User: The target is a protein kinase domain-containing protein from the Bacillus amyloliquefaciens group.

Target sequence: MDKIGSGAFAEVKAEINEKGDEVAVKRILEQHKDNGHYTHRFKKEVEMLKKISGHPNIVPLVEERINEDKQEYAYVMKRARCNLKEFILEPSIELTDDIKISLFDQIVEALVFAHSKDVLHRDLSPNNILITENLTVWIADFGLGKDFEARSLGGKSSITGHGTAVYVAPEQLEKLSNATKKVMYIL

Starting minibinder: MEGLSEEEKRKLFLNIIRYTLYPQVSKEVAEAFVEKIKDYSYLELRMVLTNLVKAIVGKVFNR

A model of the two together, with the target as the first chain:
């Protein structure tokens, strides 16, 4: 079982299911499965994903594995090829402007759909953007956004510095508003 | 989505921009930006959102 991601209270590993399909399984970390704060957050993440799974740009939920009596907190999703950060390191794919535009449009479509269902995604980053073999975007990891100010048992040191990179400088904010009037975008 | 009024679409996009900005800047800066763009059309707000997504995600393409 290969680990393919981790966060503050959960990890993601690849598995082969009973049908022989490769899947990604997100599990609460062993040290947190007795912690009601983290188990509650995990269950909320599953419920949010259930509301929006089925949209072509949201990671497909295959199965939830919540059993409180056994302290089991997991869910199964289809496995993508990689995340966006890994994708750009693959030399076999030429990243044309058309491909980049398509990826950005798919991300926007996913955000629009999720918000229209009152599911907020507040930790947009290249790590949360999954890419399939067919260059379809799947947005994942809906559980982090609302807990940015967390007063949790595990949330110490700088919250704004934990695993979330800041990508927008004040100069870029000004350009974002100006670009809508001049059709100009600086990458 | 289809079926939303122009005003409902505007509010939807403003909220997406707000919550996408919160982890990127202080809440005070995010709210000031939202106030600056609050009267944009929904098409202009969609362009702002697209540019914000590019700023956050598109940096992986830069060298």
């Amino acid at each position: 079982m290969d680990k393919i991601g981790s966060g503050a209270f959960a990890e993601v590993k690849a598995e082969i299911n009973e049908k022989g399909d490769e899947v990604a399984v997100k599990r609460i970390l062993e040290q947190h499965k007795d912690n009601g704060h983290y188990t509650h957050r995990f269950k909320k993440e599953v419920e949010m994903l259930k509301k929006i799974s089925g949209h072509p740009n949201i990671v497909p939920l295959v199965e939830e594995r919540i059993n409180e009596d056994k302290q089991e907190y997991a869910y199964v999703m289809k496995r993508a090829r990689c995340n966006l950060k890994e994708f750009i390191l693959e030399p076999s794919i030429e990243l044309t402007d058309d491909i980049k535009i398509s990826l950005f449009d798919q991300i926007v479509e996913a955000l629009v759909f999720a918000h229209s269902k009152d599911v907020l995604h507040r930790d947009l980053s290249p790590n949360n953007i999954l890419i399939t073999e067919n260059l379809t975007v799947w947005i994942a990891d809906f559980g982090l956004g609302k807990d940015f100010e967390a007063r949790s048992l595990g949330g110490k040191s700088s919250i704004t510095g934990h695993g979330t990179a800041v990508y927008v400088a004040p100069e870029q904010l000004e350009k974002l508003s100006n670009a809508t009037k001049k059709v100009m975008y600086i990458l | 989505m289809e079926g939303l009024s122009e005003e409902e679409k505007r509010k939807l996009f403003l909220n997406i921009i707000r919550y996408t900005l919160y982890p990127q800047v202080s809440k005070e800066v995010a709210e000031a930006f939202v106030e600056k763009i609050k009267d944009y059309s929904y098409l202009e707000l969609r362009m702002v959102l697209t540019n914000l997504v590019k700023a956050i995600v598109g940096k992986v393409f830069n060298r």

Expert: Every structure and binding outcome here is a computational prediction, not a measurement.

User: If P23K and K59P were made, would you call the result a stronger or weaker binder?

Expert: Stronger, by prediction, so this mutant becomes the current lead. In the binder's first helix, P23 rests on target F148, whereas the longer K23 reaches H121 and R122. In the third helix, P59 gives up the lysine's hold on target Y167. Elsewhere, binder T20 gains a hydrogen bond to H121 and binder E44 a salt bridge to K181. These gains may outweigh the loss, though neither replacement is tested alone.

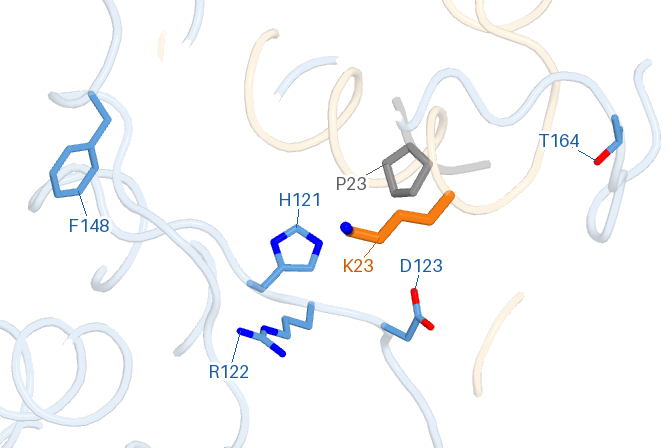
P23K beside target H121, R122 and F148, with the old side chain gray, the new one orange and target residues blue. The close-ups each come from a single predicted structure, whose polar contacts are dashed; the text goes by what most predictions agree on, which may be fewer bonds.

User: Is the I16V, T20A, L49V mutant a better binder than the current lead?

Expert: No, it is predicted to be far poorer. All three shorten a side chain. V16 no longer reaches target L111, and A20 lacks the hydroxyl to bond with H121, while V49 still meets V108. The binder shifts and loses its E44 salt bridge.

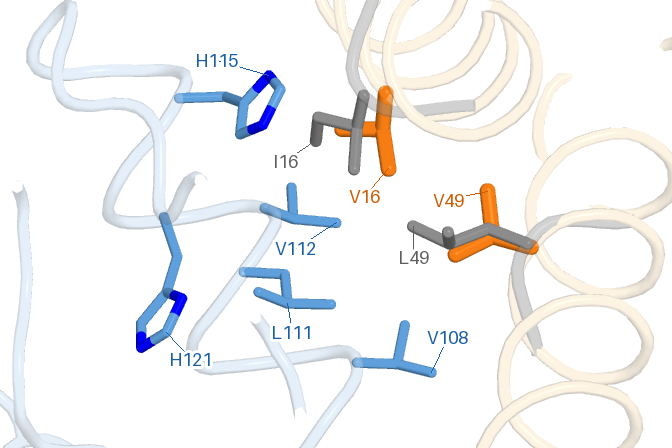
I16V and L49V near target V108, L111, V112 and H115.

User: What happens to binding if we go with K23E, F33I and M47E?

Expert: Predicted binding gets weaker. E23 keeps target R122 but loses H121. In the second helix, I33 only grazes L176, where phenylalanine lies against L173 and S177. E47 abandons target V183 and M184, plausibly because a charge suits those nonpolar residues poorly. The binder also shifts.

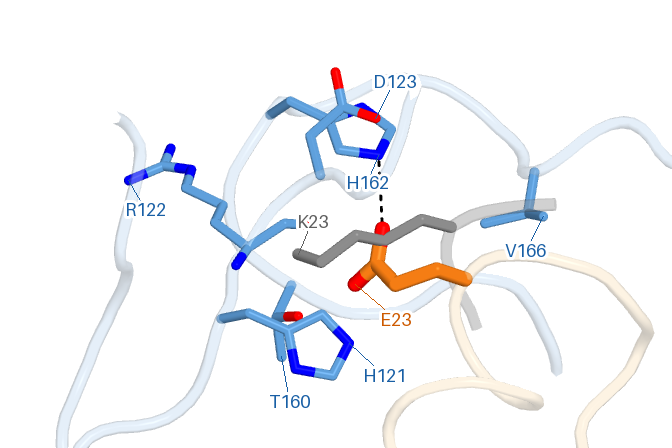
K23E near target H121, R122 and D123.

User: Would N15S, I16L and V29I make a stronger or weaker binder?

Expert: Much weaker, in the prediction. S15 gains a hydrogen bond to target H115, L16 keeps the isoleucine's partners, and I29 loosens the contact with P170. Those modest changes hardly explain the drop, but binder Y19 also leaves H115, and the T20 hydrogen bond and E44 salt bridge disappear.

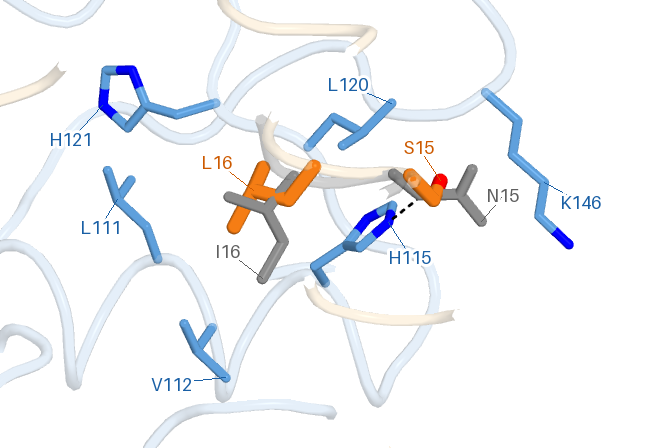
I16L and N15S near target L111, V112 and H115.

User: Does the Y19L, F33Y version bind better than the current lead?

Expert: No, it is expected to bind far worse. In the current lead, binder Y19 lies against target H115 and L120, and binder F33 against L173 and S177. The mutant removes one ring and adds a hydroxyl to the other. It cannot be placed reliably, so its new contacts are unknown.

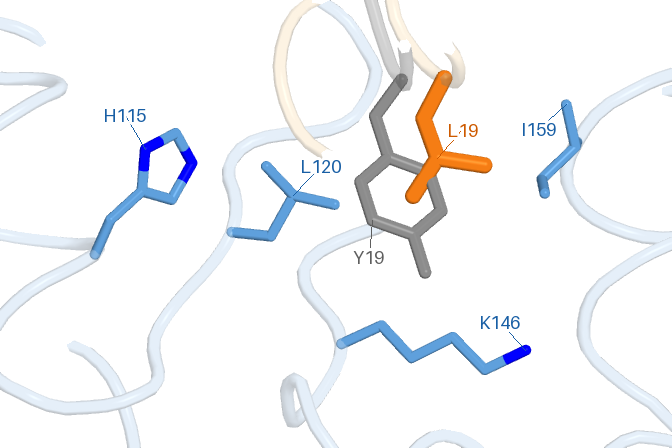
Y19L near target H115 and L120.

User: What happens with F33Y and A55R?

Expert: Modelled binding weakens. The binder shifts, and Y33 meets target V166 instead of L173 and S177. The long, charged R55 merely brushes A169, no firmer a contact than the alanine's with L176. Binder K36 also loses its salt bridge to E174.

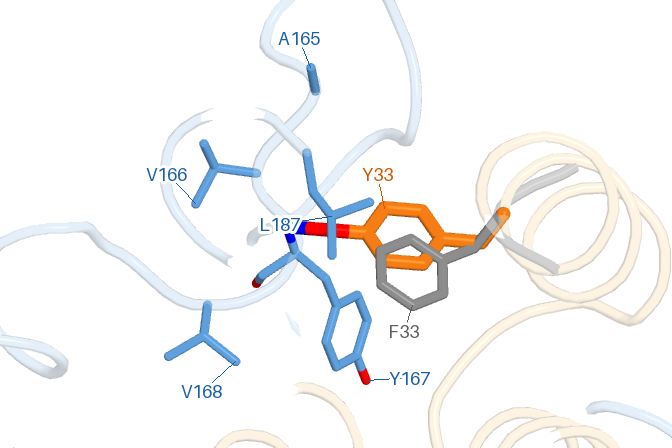
F33Y near target V166 and L187, with the old binder laid onto the new pose.

User: If T20I, F33L and K54Y were made, would binding be stronger or weaker?

Expert: Far weaker, as computed, with no dependable pose. I20 cannot make the threonine's hydrogen bond to target H121, L33 removes the ring beside L173, and Y54 puts a rigid ring where a flexible lysine lies along F104. Any of these could contribute.

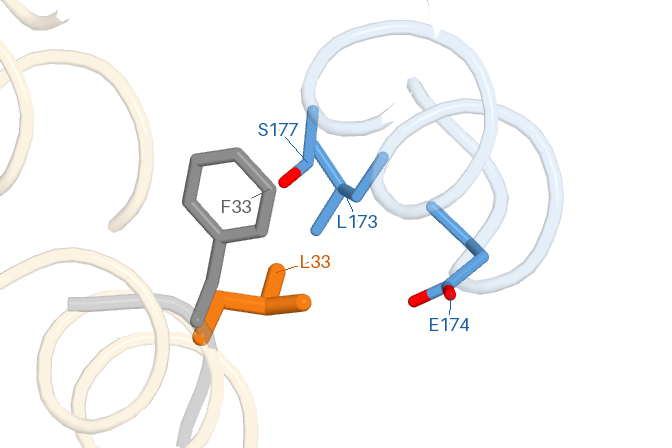
F33L near target L173, E174 and S177, with the mutant laid onto the earlier design's pose.

User: Is the N15W, L21F, Q24M mutant a better binder?

Expert: No, the prediction is much poorer, and its placement is uncertain. Binder N15 and Q24 only skim the target, at K146 and A165 to V168 respectively, while binder L21 rests on L173. Larger or greasier side chains might crowd this face of the first helix, but that is only an inference.

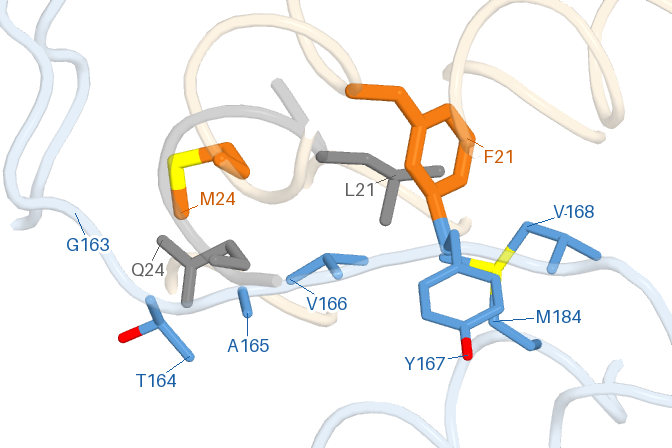
Q24M and L21F near target A165 to V168 and M184.

User: What happens to binding with F13I, Y40D and A55H?

Expert: It is predicted to fall sharply. H55 gains contact with target V168 and Q172, but I13 nearly lets go of V112. In the binder's loop, D40 loses the tyrosine's hydrogen bond to S177 and scarcely reaches K181, despite their opposite charges. Losing both aromatic rings may cost more than the histidine adds.

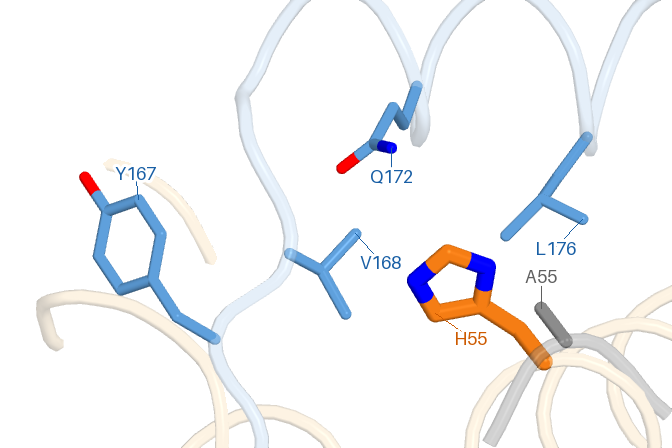
A55H near target V168, Q172 and L176.

User: Would you call a Q24F, E44N, F61Q mutant stronger or weaker?

Expert: Far weaker by prediction, without a trustworthy pose. Binder F61 sits among target L84, I88, L95, K100 and F104, a mostly hydrophobic pocket that polar glutamine probably suits badly. N44 also lacks the charge for the K181 salt bridge, and F24 adds bulk at a marginal contact.

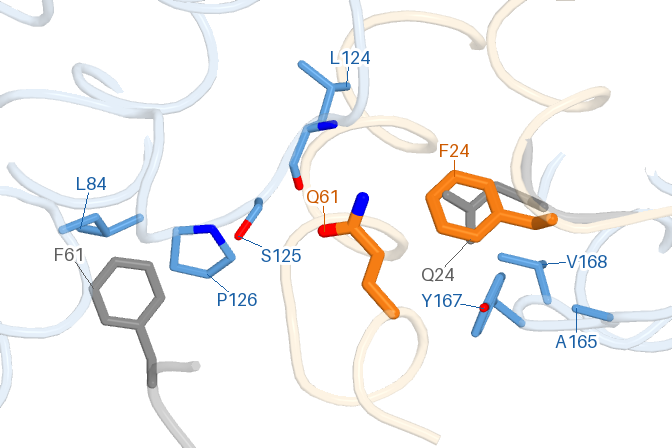
F61Q and Q24F near target L84, P126 and Y167, with the mutant laid onto the earlier design's pose.

User: Does Y19K with Y40W beat the current lead?

Expert: No, it is modelled as a far poorer binder. K19 only grazes target H115 and loses L120, both covered by the tyrosine's ring. W40 spreads over S177, T180 and K181 but drops the hydrogen bond to S177. Binder I56 and V57 also rearrange their contacts, so the damage may extend beyond these sites.

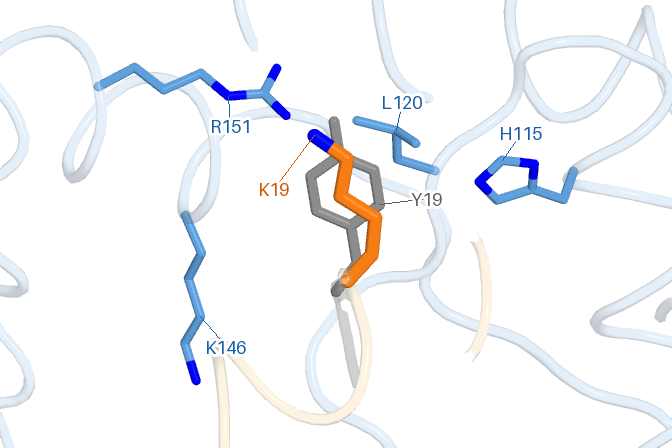
Y19K near target H115 and L120.

User: What if we go with Y19W, T20P and Q24A?

Expert: Predicted binding gets much weaker, and no pose is convincing. W19 needs more room against target H115 and L120, while A24 trims a slight contact. P20 removes the hydroxyl that bonds to H121 and may kink the first helix.

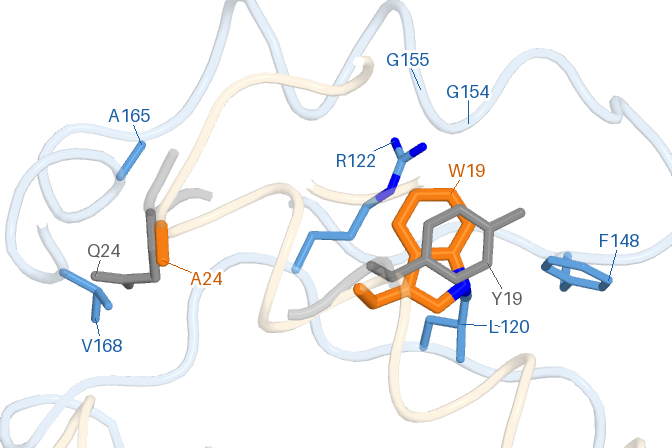
Y19W and Q24A near target L120, R122 and V168.

User: Would I37H and F61Q give a stronger or weaker binder?

Expert: A much weaker one, computationally, with its position unresolved. Binder I37 hardly meets target S177, whereas binder F61 fills the pocket by L84 and F104. Both mutants carrying F61Q fare badly, which suggests that the pocket wants a hydrophobic group, although H37 could also disturb the binder's fold.

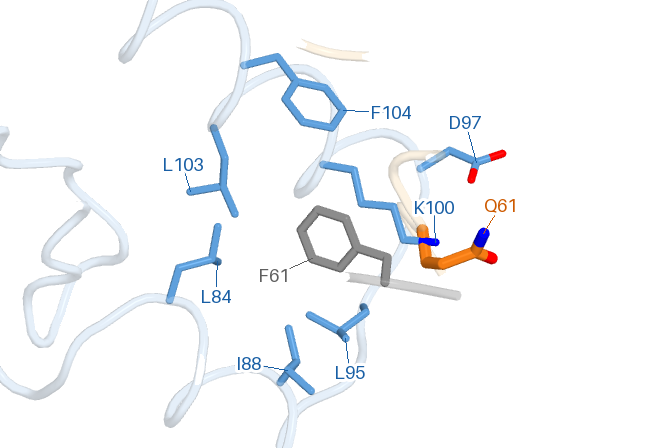
F61Q near target L84, I88, L95 and F104, with the mutant laid onto the earlier design's pose.

User: Is the L52F, K54A, V60L version a better binder?

Expert: No, it is expected to be far poorer, and the model cannot settle its placement. In the third helix, F52 adds bulk by target L176, A54 removes the chain lying along F104, and L60 enlarges a valine nestled among L84, I88 and P126. Size may matter here as much as hydrophobicity.

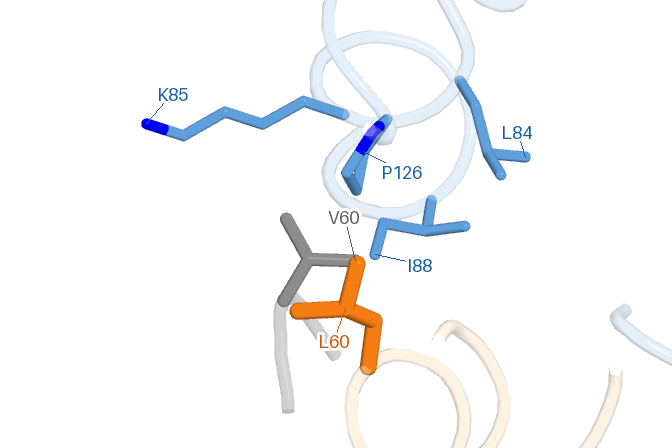
V60L near target L84, I88 and P126.

User: What happens to binding with S26G, F33L and E44D?

Expert: It drops steeply in the prediction, and the binder docks differently. Loop position 26 stays clear of the target. L33 moves from target L173 and S177 to I101 and F104, while D44 leaves K181 and M184 for V112 and H115. The shorter acid may not reach K181, but the contacts don't reveal what drives the move.

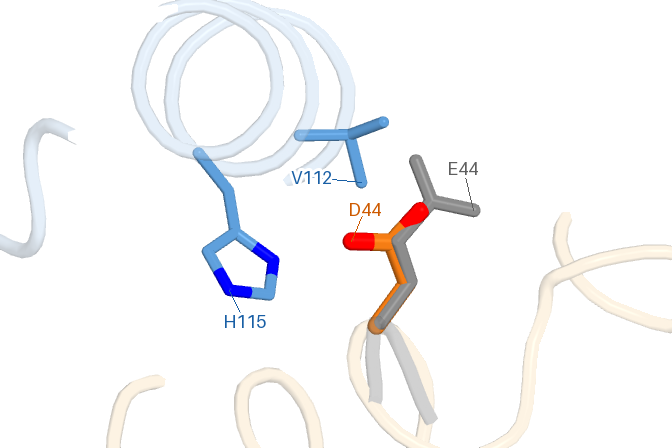
E44D near target V112 and H115, with the old binder laid onto the new pose.

User: If I16S, F33Y and I37V were made, would the binder be stronger or weaker?

Expert: Stronger, as predicted, and this mutant becomes the current lead. S16 gives up target L111 but keeps V112 and adds a hydrogen bond to H115, which isoleucine, valine and leucine side chains cannot offer. Y33 moves to L187, and V37 loses a faint contact with S177.

The binder shifts, losing its T20 bond to H121, while its N15 bonds to the H115 backbone, its Y19 bonds to D118 and its F13 gains V108. This new arrangement may explain the gain. F33Y also appears in two poorer mutants, so context seems to matter, and no single replacement can take the credit.

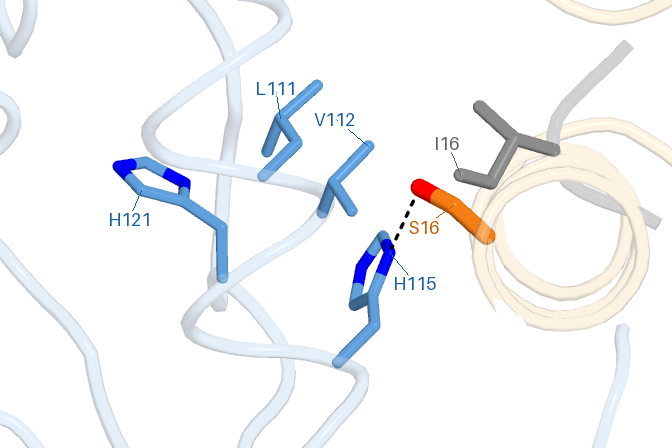
I16S near target L111, V112 and H115.

User: Is the Q24A, L49K mutant better than the current lead?

Expert: No, its predicted binding is far poorer, with no reliable pose. Binder Q24 only brushes target R151, but binder L49 sits against V108. A charge on that hydrophobic surface is a plausible cause, though A24 cannot be cleared.

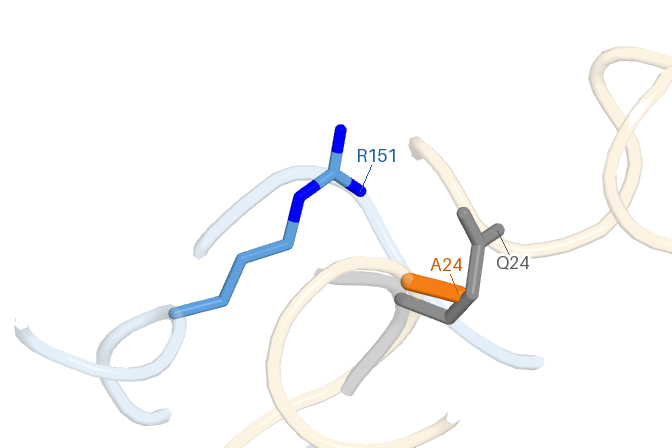
Q24A near target R151, with the mutant laid onto the earlier design's pose.

User: What happens if we go with V29L and Y33H?

Expert: Predicted binding is roughly unchanged, so the current lead stays. Position 29 remains away from the target, H33 meets target L173 instead of L187, and binder V53 loses V108. Position 33 seems to tolerate either ring here.

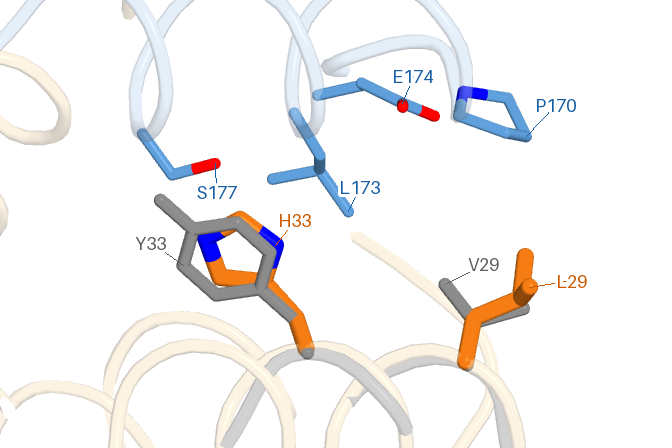
Y33H and V29L near target P170, L173 and S177, with the old binder laid onto the new pose.

User: Which design is best overall?

Expert: The one carrying I16S, P23K, F33Y, I37V and K59P. It is predicted to bind far better than the starting design, with a confidently modelled interface.

Final sequence: MEGLSEEEKRKLFLNSIRYTLYKQVSKEVAEAYVEKVKDYSYLELRMVLTNLVKAIVGPVFNR

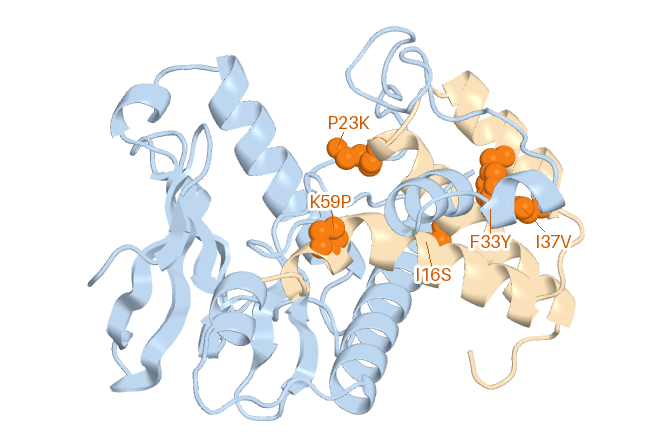
The final complex, with the target pale blue, the binder pale orange and the side chains that differ from the start as orange spheres.

User: What does this target want from a binder?

Expert: The predictions favor a largely hydrophobic third helix: binder F61 in the pocket of target L84, I88, L95 and F104, a compact V60 by P126, and L49, V53, I56 and V57 across V108, F104 and L124. At the edge, binder R46 pairs with target E109.

On the first helix, they favor mixed chemistry: aromatic F13 on target V108 and V112, small polar N15 and S16 bonding to H115, Y19 covering H115 and L120 while bonding to D118, and a long K23 reaching the R122 backbone. Binder position 33 accepts tyrosine or histidine.

The predictions argue against polar or charged residues at binder positions 49 and 61, replacing Y19, shrinking F13 and enlarging L52 or V60. Every mutant combines replacements, so each of these preferences remains an inference.